The starting design was an antibody Fv modelled against the helices of a zinc-finger-containing protein from Gammaproteobacteria.

Target: MNIFCTACQSIIKARLTTGAEVYLHRKDLHNLNFWICNDCKNFVGCHKSGNGKKPLGNIATPKIKKMRQQIHARLDPIWQSGRYKRAEVYKILSNKIGKEYHAALIASEEEAEMVLKYIQELELNHEAKI

Starting design: VH: EVQLQESGPSLVKPSQTLSLTCSVTGDSITNDYWSWIRKFPGNKLEYMGYIDREGDTFYHPSLKSRISITRDTSKNQHYLQLSSVTTEDTATYYCANWLLDYWGEGTLVTVSA VL: DIVLTQSPATLSVTPGDSVSLSCRASQSVKFDLHWYQQKSHESPRLLIKYASFSASGIPSRFSGSGSGTDFTLSINSVETEDFGMYFCQQNRGRLQTFGGGTKLEIK

Computed backbone of the complex, before any changes:
């Protein structure tokens, strides 16, 4: 399957594999499907729906994966507090970045950093209103 | 690539107003927040304040009565004014973006009679 | 006001040594803690952003860790160009603040 690889900065022919290869010490993941870039060895998981082989998004580097974790940890509480609806928060973020925001489609470290910056600004504005 | 350059007088007399210009190239100043920072003798850094994308400002509480940060979007410049200066305002003054990943070269301002 | 306390104030080392610099915040800044190097007569240089992400072009011997109130900058195998001042900075609040700095000097 052709998937964008953030380390290679190109669409590559990804190889289907499992958690047994990419998460050796995570036996709870060994039955899950992953798409791997043979050149850089980075990988992406799959949606649970359907046949379990639809990729979640781009093949991200470990740094981009860590940045996405911080993004989610900061973004989710903003709408989980009940002050804003999830759709409102994602719309604000999409407007600031100039495109529809999808965490699984972050294509570079520069994009991930820009998203972190706008979330930090949103956190600052949210707290100032309270 | 974003570049910043401070300009203004290097010597200011007590009770006068310190006025500095930050010239920005490589991006529009409407695309970010812009900061002023100063470094005192003895390596102490103080964040002075920022101007946001809408032109609204935030100032250090201890400076709030004396500080003004403004901008001119047509010149792609932002400005620092600090009134009623004393010798304690002697410092190297920097402009930067809000994340402080782009800094100007800094300009030493000495307040002396 | 969020106070950042850096320790030690001075660290004397020989090139090749590995060192750790501490920054402690008076209240949680979550991950909004950044590290800078400043050499004599230069502007500050961003090394680490958001506690642990290296800035562009920063050598891999620099790394950051921590969250909340306790943060560490690590330099693995100090090189001669690494001597100078190191500052932590937080931007969690509207009023950004800096640590007092750690001077890294040759022994």
């Amino acid at each position: 399957m052709n998937i964008f690889c953030t380390a290679c900065q190109s669409i590559i022919k990804a190889r289907l594999t499992t958690g047994a290869e990419v998460y050796l010490h995570r036996k709870d993941l060994h039955n899950l499907n992953f798409w791997i870039c043979n050149d850089c060895k980075n990988f992406v998981g799959c949606h649970k729906s359907g046949n379990g082989k639809k990729p979640l998004g781009n093949i991200a580097t470990p740094k981009i994966k860590k940045m996405r974790q911080q993004i989610h940890a900061r973004l989710d509480p903003i709408w989980q507090s009940g002050r804003y609806k999830r759709a409102e928060v994602y719309k604000i973020l999409s407007n600031k970045i100039g495109k529809e925001y999808h965490a699984a489609l972050i294509a570079s470290e520069e994009e991930a950093e820009m998203v972190l910056k706008y979330i930090q600004e949103l956190e600052l504005n949210h707290e100032a209103k309270i | 690539e974003v570049q910043l350059q401070e300009s203004g007088p290097s010597l200011v007399k007590p009770s006068q107003t310190l006025s500095l210009t930050c010239s920005v190239t490589g991006d529009s100043i409407t695309n970010d927040y812009w900061s002023w920072i100063r470094k005192f003798p003895g390596n102490k850094l103080e964040y002075m304040g920022y101007i946001d994308r809408e032109g609204d400002t935030f100032y250090h509480p201890s400076l709030k009565s004396r500080i003004s940060i403004t901008r001119d979007t047509s010149k792609n410049q932002h400005y620092l004014q600090l009134s009623s200066v004393t010798t304690e305002d002697t410092a190297t003054y920097y402009c930067a973006n809000w994340l402080l990943d782009y800094w100007g070269e800094g300009t030493l301002v000495t307040v002396s009679a | 006001d969020i106070v950042l306390t850096q320790s030690p104030a001075t660290l004397s080392v020989t090139p090749g040594d590995s060192v750790s610099l501490s920054c402690r915040a008076s209240q949680s800044v979550k991950f909004d803690l950044h590290w800078y190097q400043q050499k004599s007569h230069e502007s500050p240089r961003l090394l680490i952003k958001y506690a642990s992400f290296s800035a562009s072009g920063i050598p891999s011997r620099f790394s950051g860790s921590g969250s909340g109130t306790d943060f560490t900058l690590s330099i693995n195998s100090v090189e001669t160009e690494d001597f100078g001042m190191y500052f932590c900075q937080q931007n969690r609040g509207r009023l950004q603040t800096f640590g007092g700095g750690t001077k890294l000097e040759i022994k």

Binder residues carry H: or L: for the heavy or light chain, target residues have no prefix, and numbering is sequential along each chain. All structures and binding effects came from computation rather than measurement.

At the centre of the interface, L:D32, L:Y50 and L:N91 hydrogen-bonded to Q120, while H:W98 rested against Q120 and L124. Salt bridges surrounded this core, and L:F53 covered a neighbouring patch around M67. Each mutant was built on the best design so far, called the parent.

The first mutant was H:D32F + L:G93V. The aspartate had paired with K117, close to the like-charged E121, and the glycine had grazed L124. Against the parent, the mutations were predicted to leave a far poorer binder. No reliable pose emerged. Losing the salt bridge may have mattered, but neither mutation was tested alone.

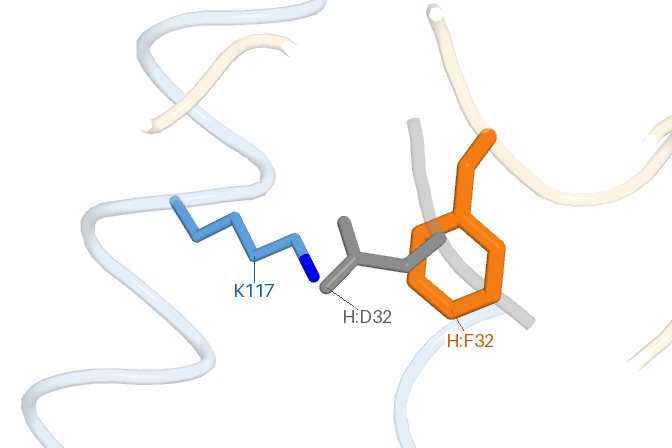
H:D32F beside K117, with the old side chain gray, the new one orange and the target blue. In every panel, a dashed line is a polar contact in that particular model; the discussion ignores those that don't recur across predictions.

L:Y50W + L:N91K replaced two hydrogen-bond partners of Q120, the tyrosine also having packed against L116 and Q120. This mutant was expected to show much weaker binding than the parent. Its placement was uncertain, but larger side chains could have disrupted the polar network around Q120.

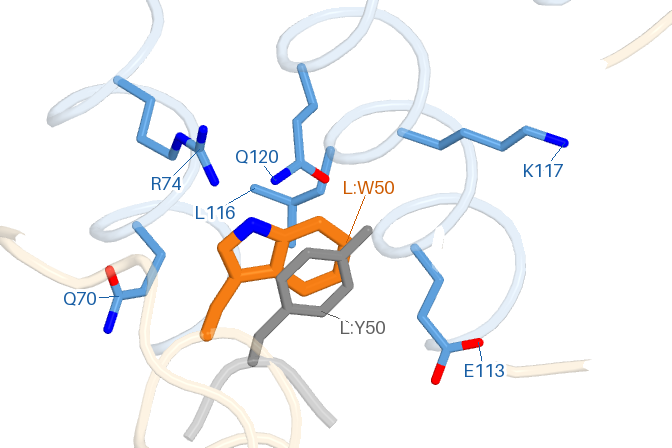
L:Y50W among target residues including L116, K117 and Q120.

H:Y33F + L:G93L altered a tyrosine lying against E121 and the glycine near L124. The mutant was predicted to bind about as avidly as the parent, which was retained. The phenylalanine kept the E121 contact and the leucine only brushed L124, while L:R94 lost its packing there. The tyrosine hydroxyl apparently contributed little, unless the two effects cancelled.

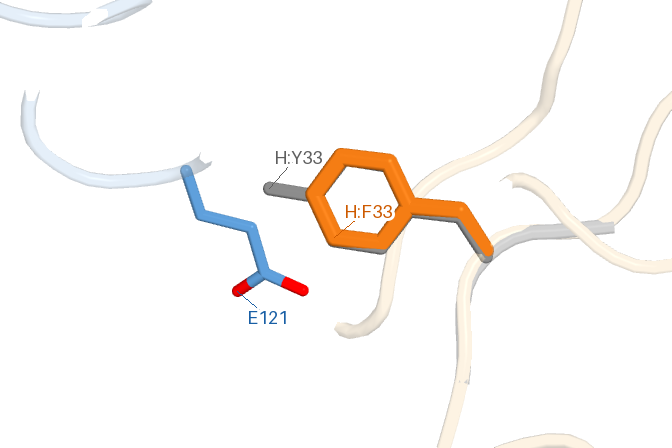
H:Y33F beside E121.

L:K49E reversed the charge of a framework lysine that had packed against E113 and formed a salt bridge with it. Computed binding was lower than the parent's. The glutamate still touched E113, probably turning attraction into repulsion. Elsewhere, K117 exchanged its salt bridge with H:D32 for one with H:D101.

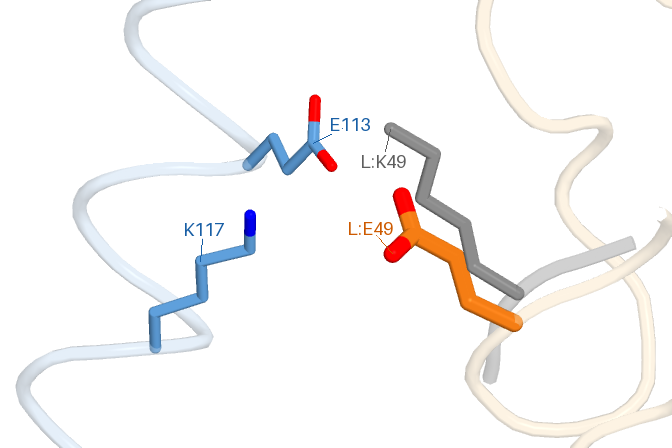
L:K49E with E113 and K117.

L:F53D put a short acid in place of the ring lying across K63, K66 and M67. The mutant was predicted to lose much of the parent's affinity, and it could not be placed with confidence. Despite the lysines' positive charges, this patch seemed to favor a nonpolar partner for the methionine and the lysines' hydrocarbon stems.

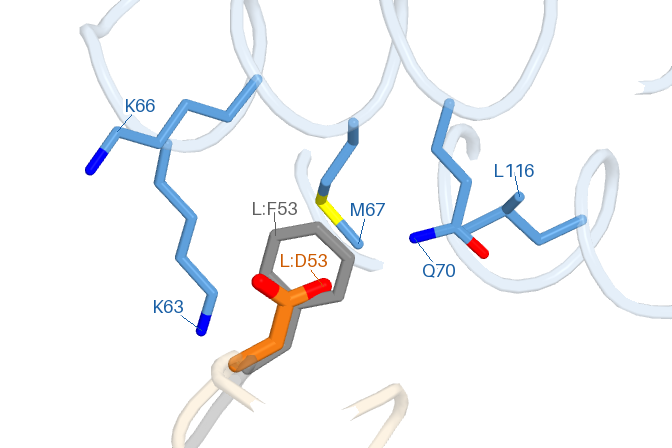
L:F53D laid onto the parent's pose, near K63, K66 and M67.

L:D32Y removed an aspartate that had paired with R74 and hydrogen-bonded to Q120, close to the acidic E123. Relative to the parent, the predicted result was a far poorer binder, with no dependable pose. A bulky neutral ring presumably could not replace a compact negative charge beside R74.

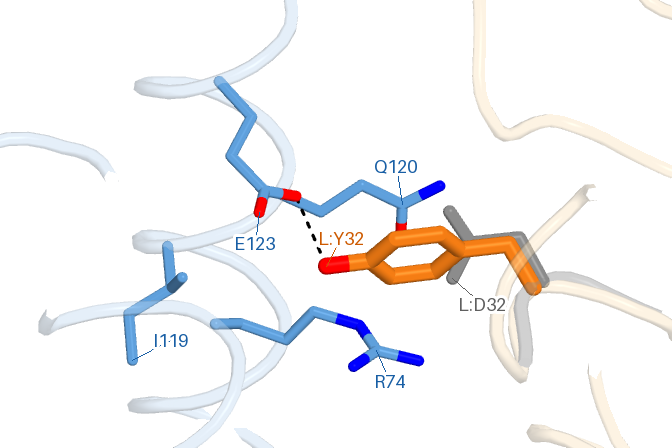
L:D32Y with R74, I119, Q120 and E123.

H:L99H + L:S54N changed a leucine resting on K117 and a serine joined to K63 by a backbone hydrogen bond. The mutant was expected to bind more strongly than the parent, and both mutations were carried forward. The histidine kept K117, reached E121 and hydrogen-bonded to Q120, while the asparagine preserved the backbone bond. H:Y33 also gained contacts with L124 and N125, and L:R94 with A128. A polar side chain plausibly suited the surroundings of Q120 better than leucine, although the gain could not be assigned to either mutation.

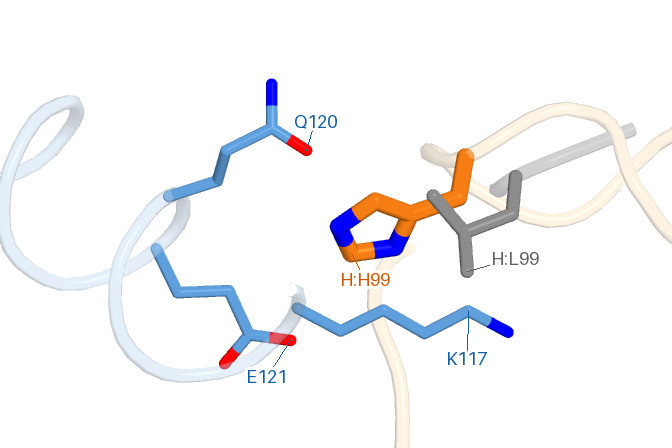
H:L99H with K117, Q120 and E121.

On this new parent, L:D32I + L:R94K replaced the salt-bridge partner of R74 and an arginine touching L124 and A128. The mutant was predicted to bind far less avidly than the parent. No convincing complex was obtained. As with L:D32Y, the missing carboxylate was a likely cause, though the lysine may have contributed.

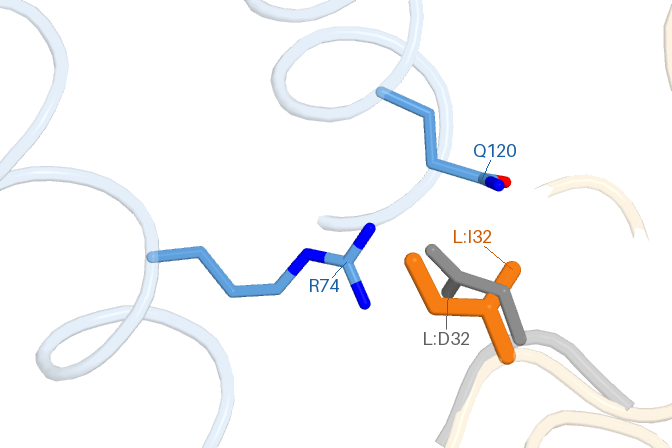
L:D32I laid onto the parent's pose, beside R74 and Q120.

L:D32E + L:Y50T lengthened the acid paired with R74 and removed the ring that had contacted L116 and Q120. Modelled binding was far lower than the parent's, and the pose was unresolved. Conserving the charge was therefore not enough in this pair. Glutamate may have been too long, threonine too small, or both.

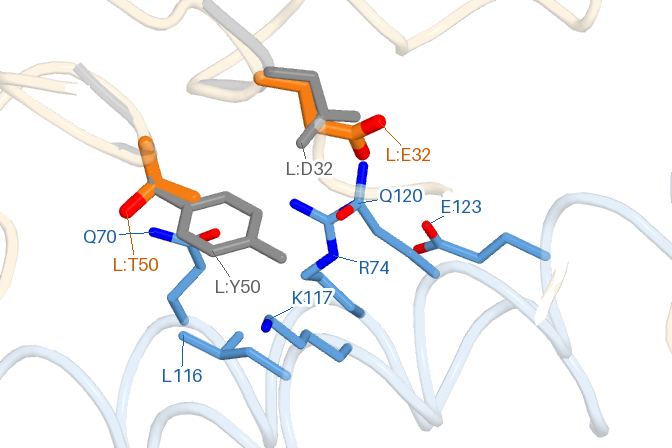
L:D32E + L:Y50T laid onto the parent's pose, near R74, L116 and Q120.

H:H99Q exchanged the histidine that had touched K117 and E121 and hydrogen-bonded to Q120. The mutant was expected to keep roughly the parent's affinity, and the histidine stayed. Glutamine preserved the K117 contact and the Q120 bond but lost E121, and H:Y33 lost its bond to N125. Either polar side chain seemed to serve, suggesting that those lost contacts mattered little.

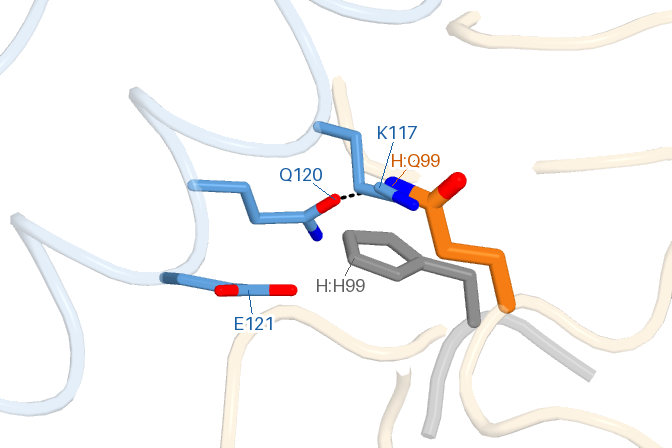
H:H99Q with K117, Q120 and E121.

H:Y33W + L:Y50R replaced two tyrosines, the first contacting L124 and N125, the second L116 and Q120. Against the parent, the pair was predicted to make a much poorer binder. Without a trustworthy pose, the cause remained uncertain. Arginine would have brought positive charge near R74 and K117 while giving up aromatic packing, and tryptophan might have crowded its site.

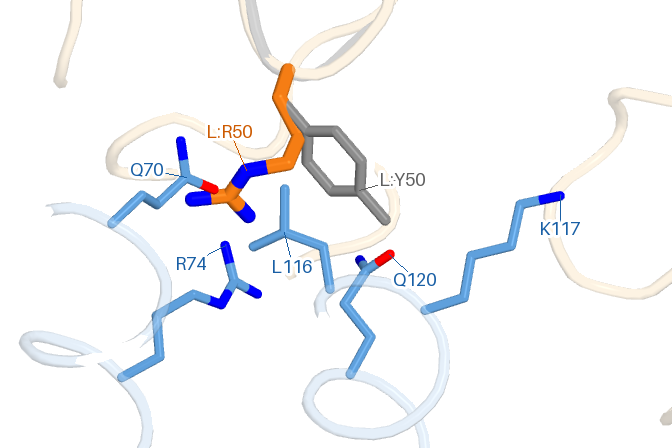
L:Y50R laid onto the parent's pose, near R74, L116, K117 and Q120.

L:F53Q substituted a neutral amide for the ring covering K63, K66 and M67. This mutant was expected to show far weaker binding than the parent, and it had no well-defined placement. Since glutamine and aspartate fared alike, the loss of a broad hydrophobic surface was a likelier explanation than charge.

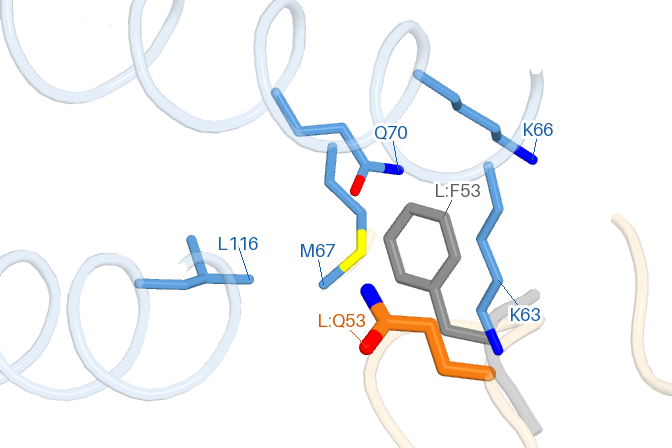
L:F53Q among target residues including K63, K66 and M67.

H:Y33K introduced a flexible, positive side chain where tyrosine had packed against L124 and hydrogen-bonded to N125. The mutant was predicted to bind more avidly than the parent and took its place. The lysine made no persistent target contact, so its own contacts did not explain the gain. Elsewhere, L:D32 gained packing against Q120, and L:Y50 added packing against K117 and a backbone hydrogen bond to Q70. The light chain may thus have settled more closely onto the target.

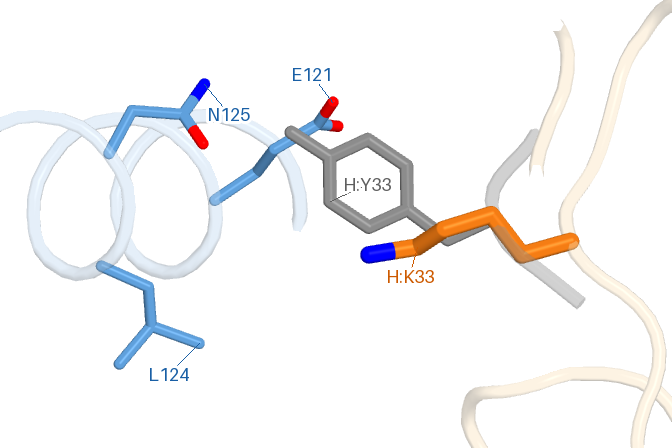
H:Y33K with E121, L124 and N125.

L:N54D placed a negative charge on the residue that shared a backbone hydrogen bond with K63. Computed binding was about steady, and the parent was kept. The aspartate retained that bond and added a salt bridge to K63, whose benefit was perhaps offset by the cost of stripping water from both charges.

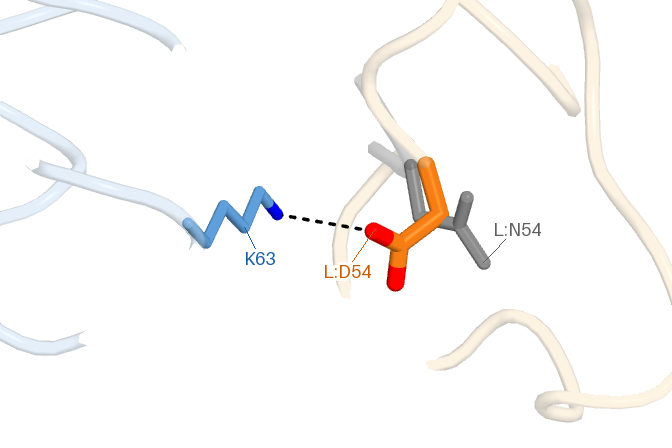
L:N54D beside K63.

The best design overall carried H:Y33K + H:L99H + L:S54N. It was predicted to bind far better than the starting design, with moderate confidence in the modelled interface.

Final design: VH: EVQLQESGPSLVKPSQTLSLTCSVTGDSITNDKWSWIRKFPGNKLEYMGYIDREGDTFYHPSLKSRISITRDTSKNQHYLQLSSVTTEDTATYYCANWHLDYWGEGTLVTVSA VL: DIVLTQSPATLSVTPGDSVSLSCRASQSVKFDLHWYQQKSHESPRLLIKYASFNASGIPSRFSGSGSGTDFTLSINSVETEDFGMYFCQQNRGRLQTFGGGTKLEIK

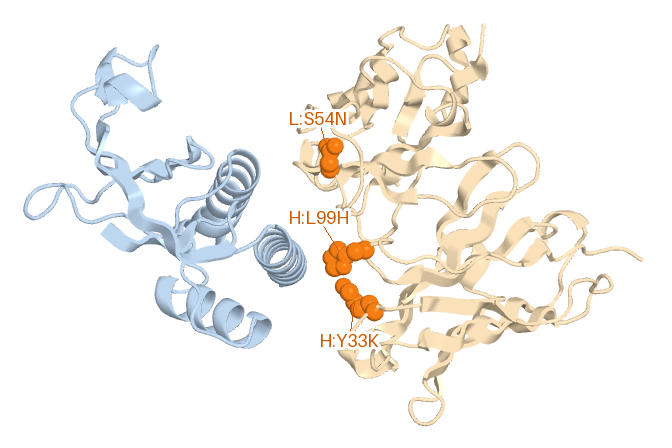
The final complex, with the target pale blue, the binder pale orange and the side chains from H:Y33K + H:L99H + L:S54N as orange spheres.

The predictions favored a binder that surrounded Q120 with aromatic packing from H:W98 and L:Y50 and hydrogen bonds from L:D32, L:Y50 and L:N91. Single mutations supported a short acid at L:32 facing R74, a positive charge at L:49 facing E113, and a hydrophobic ring at L:53 over K66 and M67. Histidine or glutamine suited H:99 beside K117, although the histidine's bond to Q120 did not persist in the final model. Lysine was preferred to tyrosine at H:33, and L:54, which bonded through the backbone, accepted asparagine or aspartate.

The changes to avoid, by the same predictions, were an acid facing E113, a polar replacement for L:F53 and loss of the L:D32 carboxylate. Replacing L:Y50 also appeared risky, although it was only ever changed alongside another residue.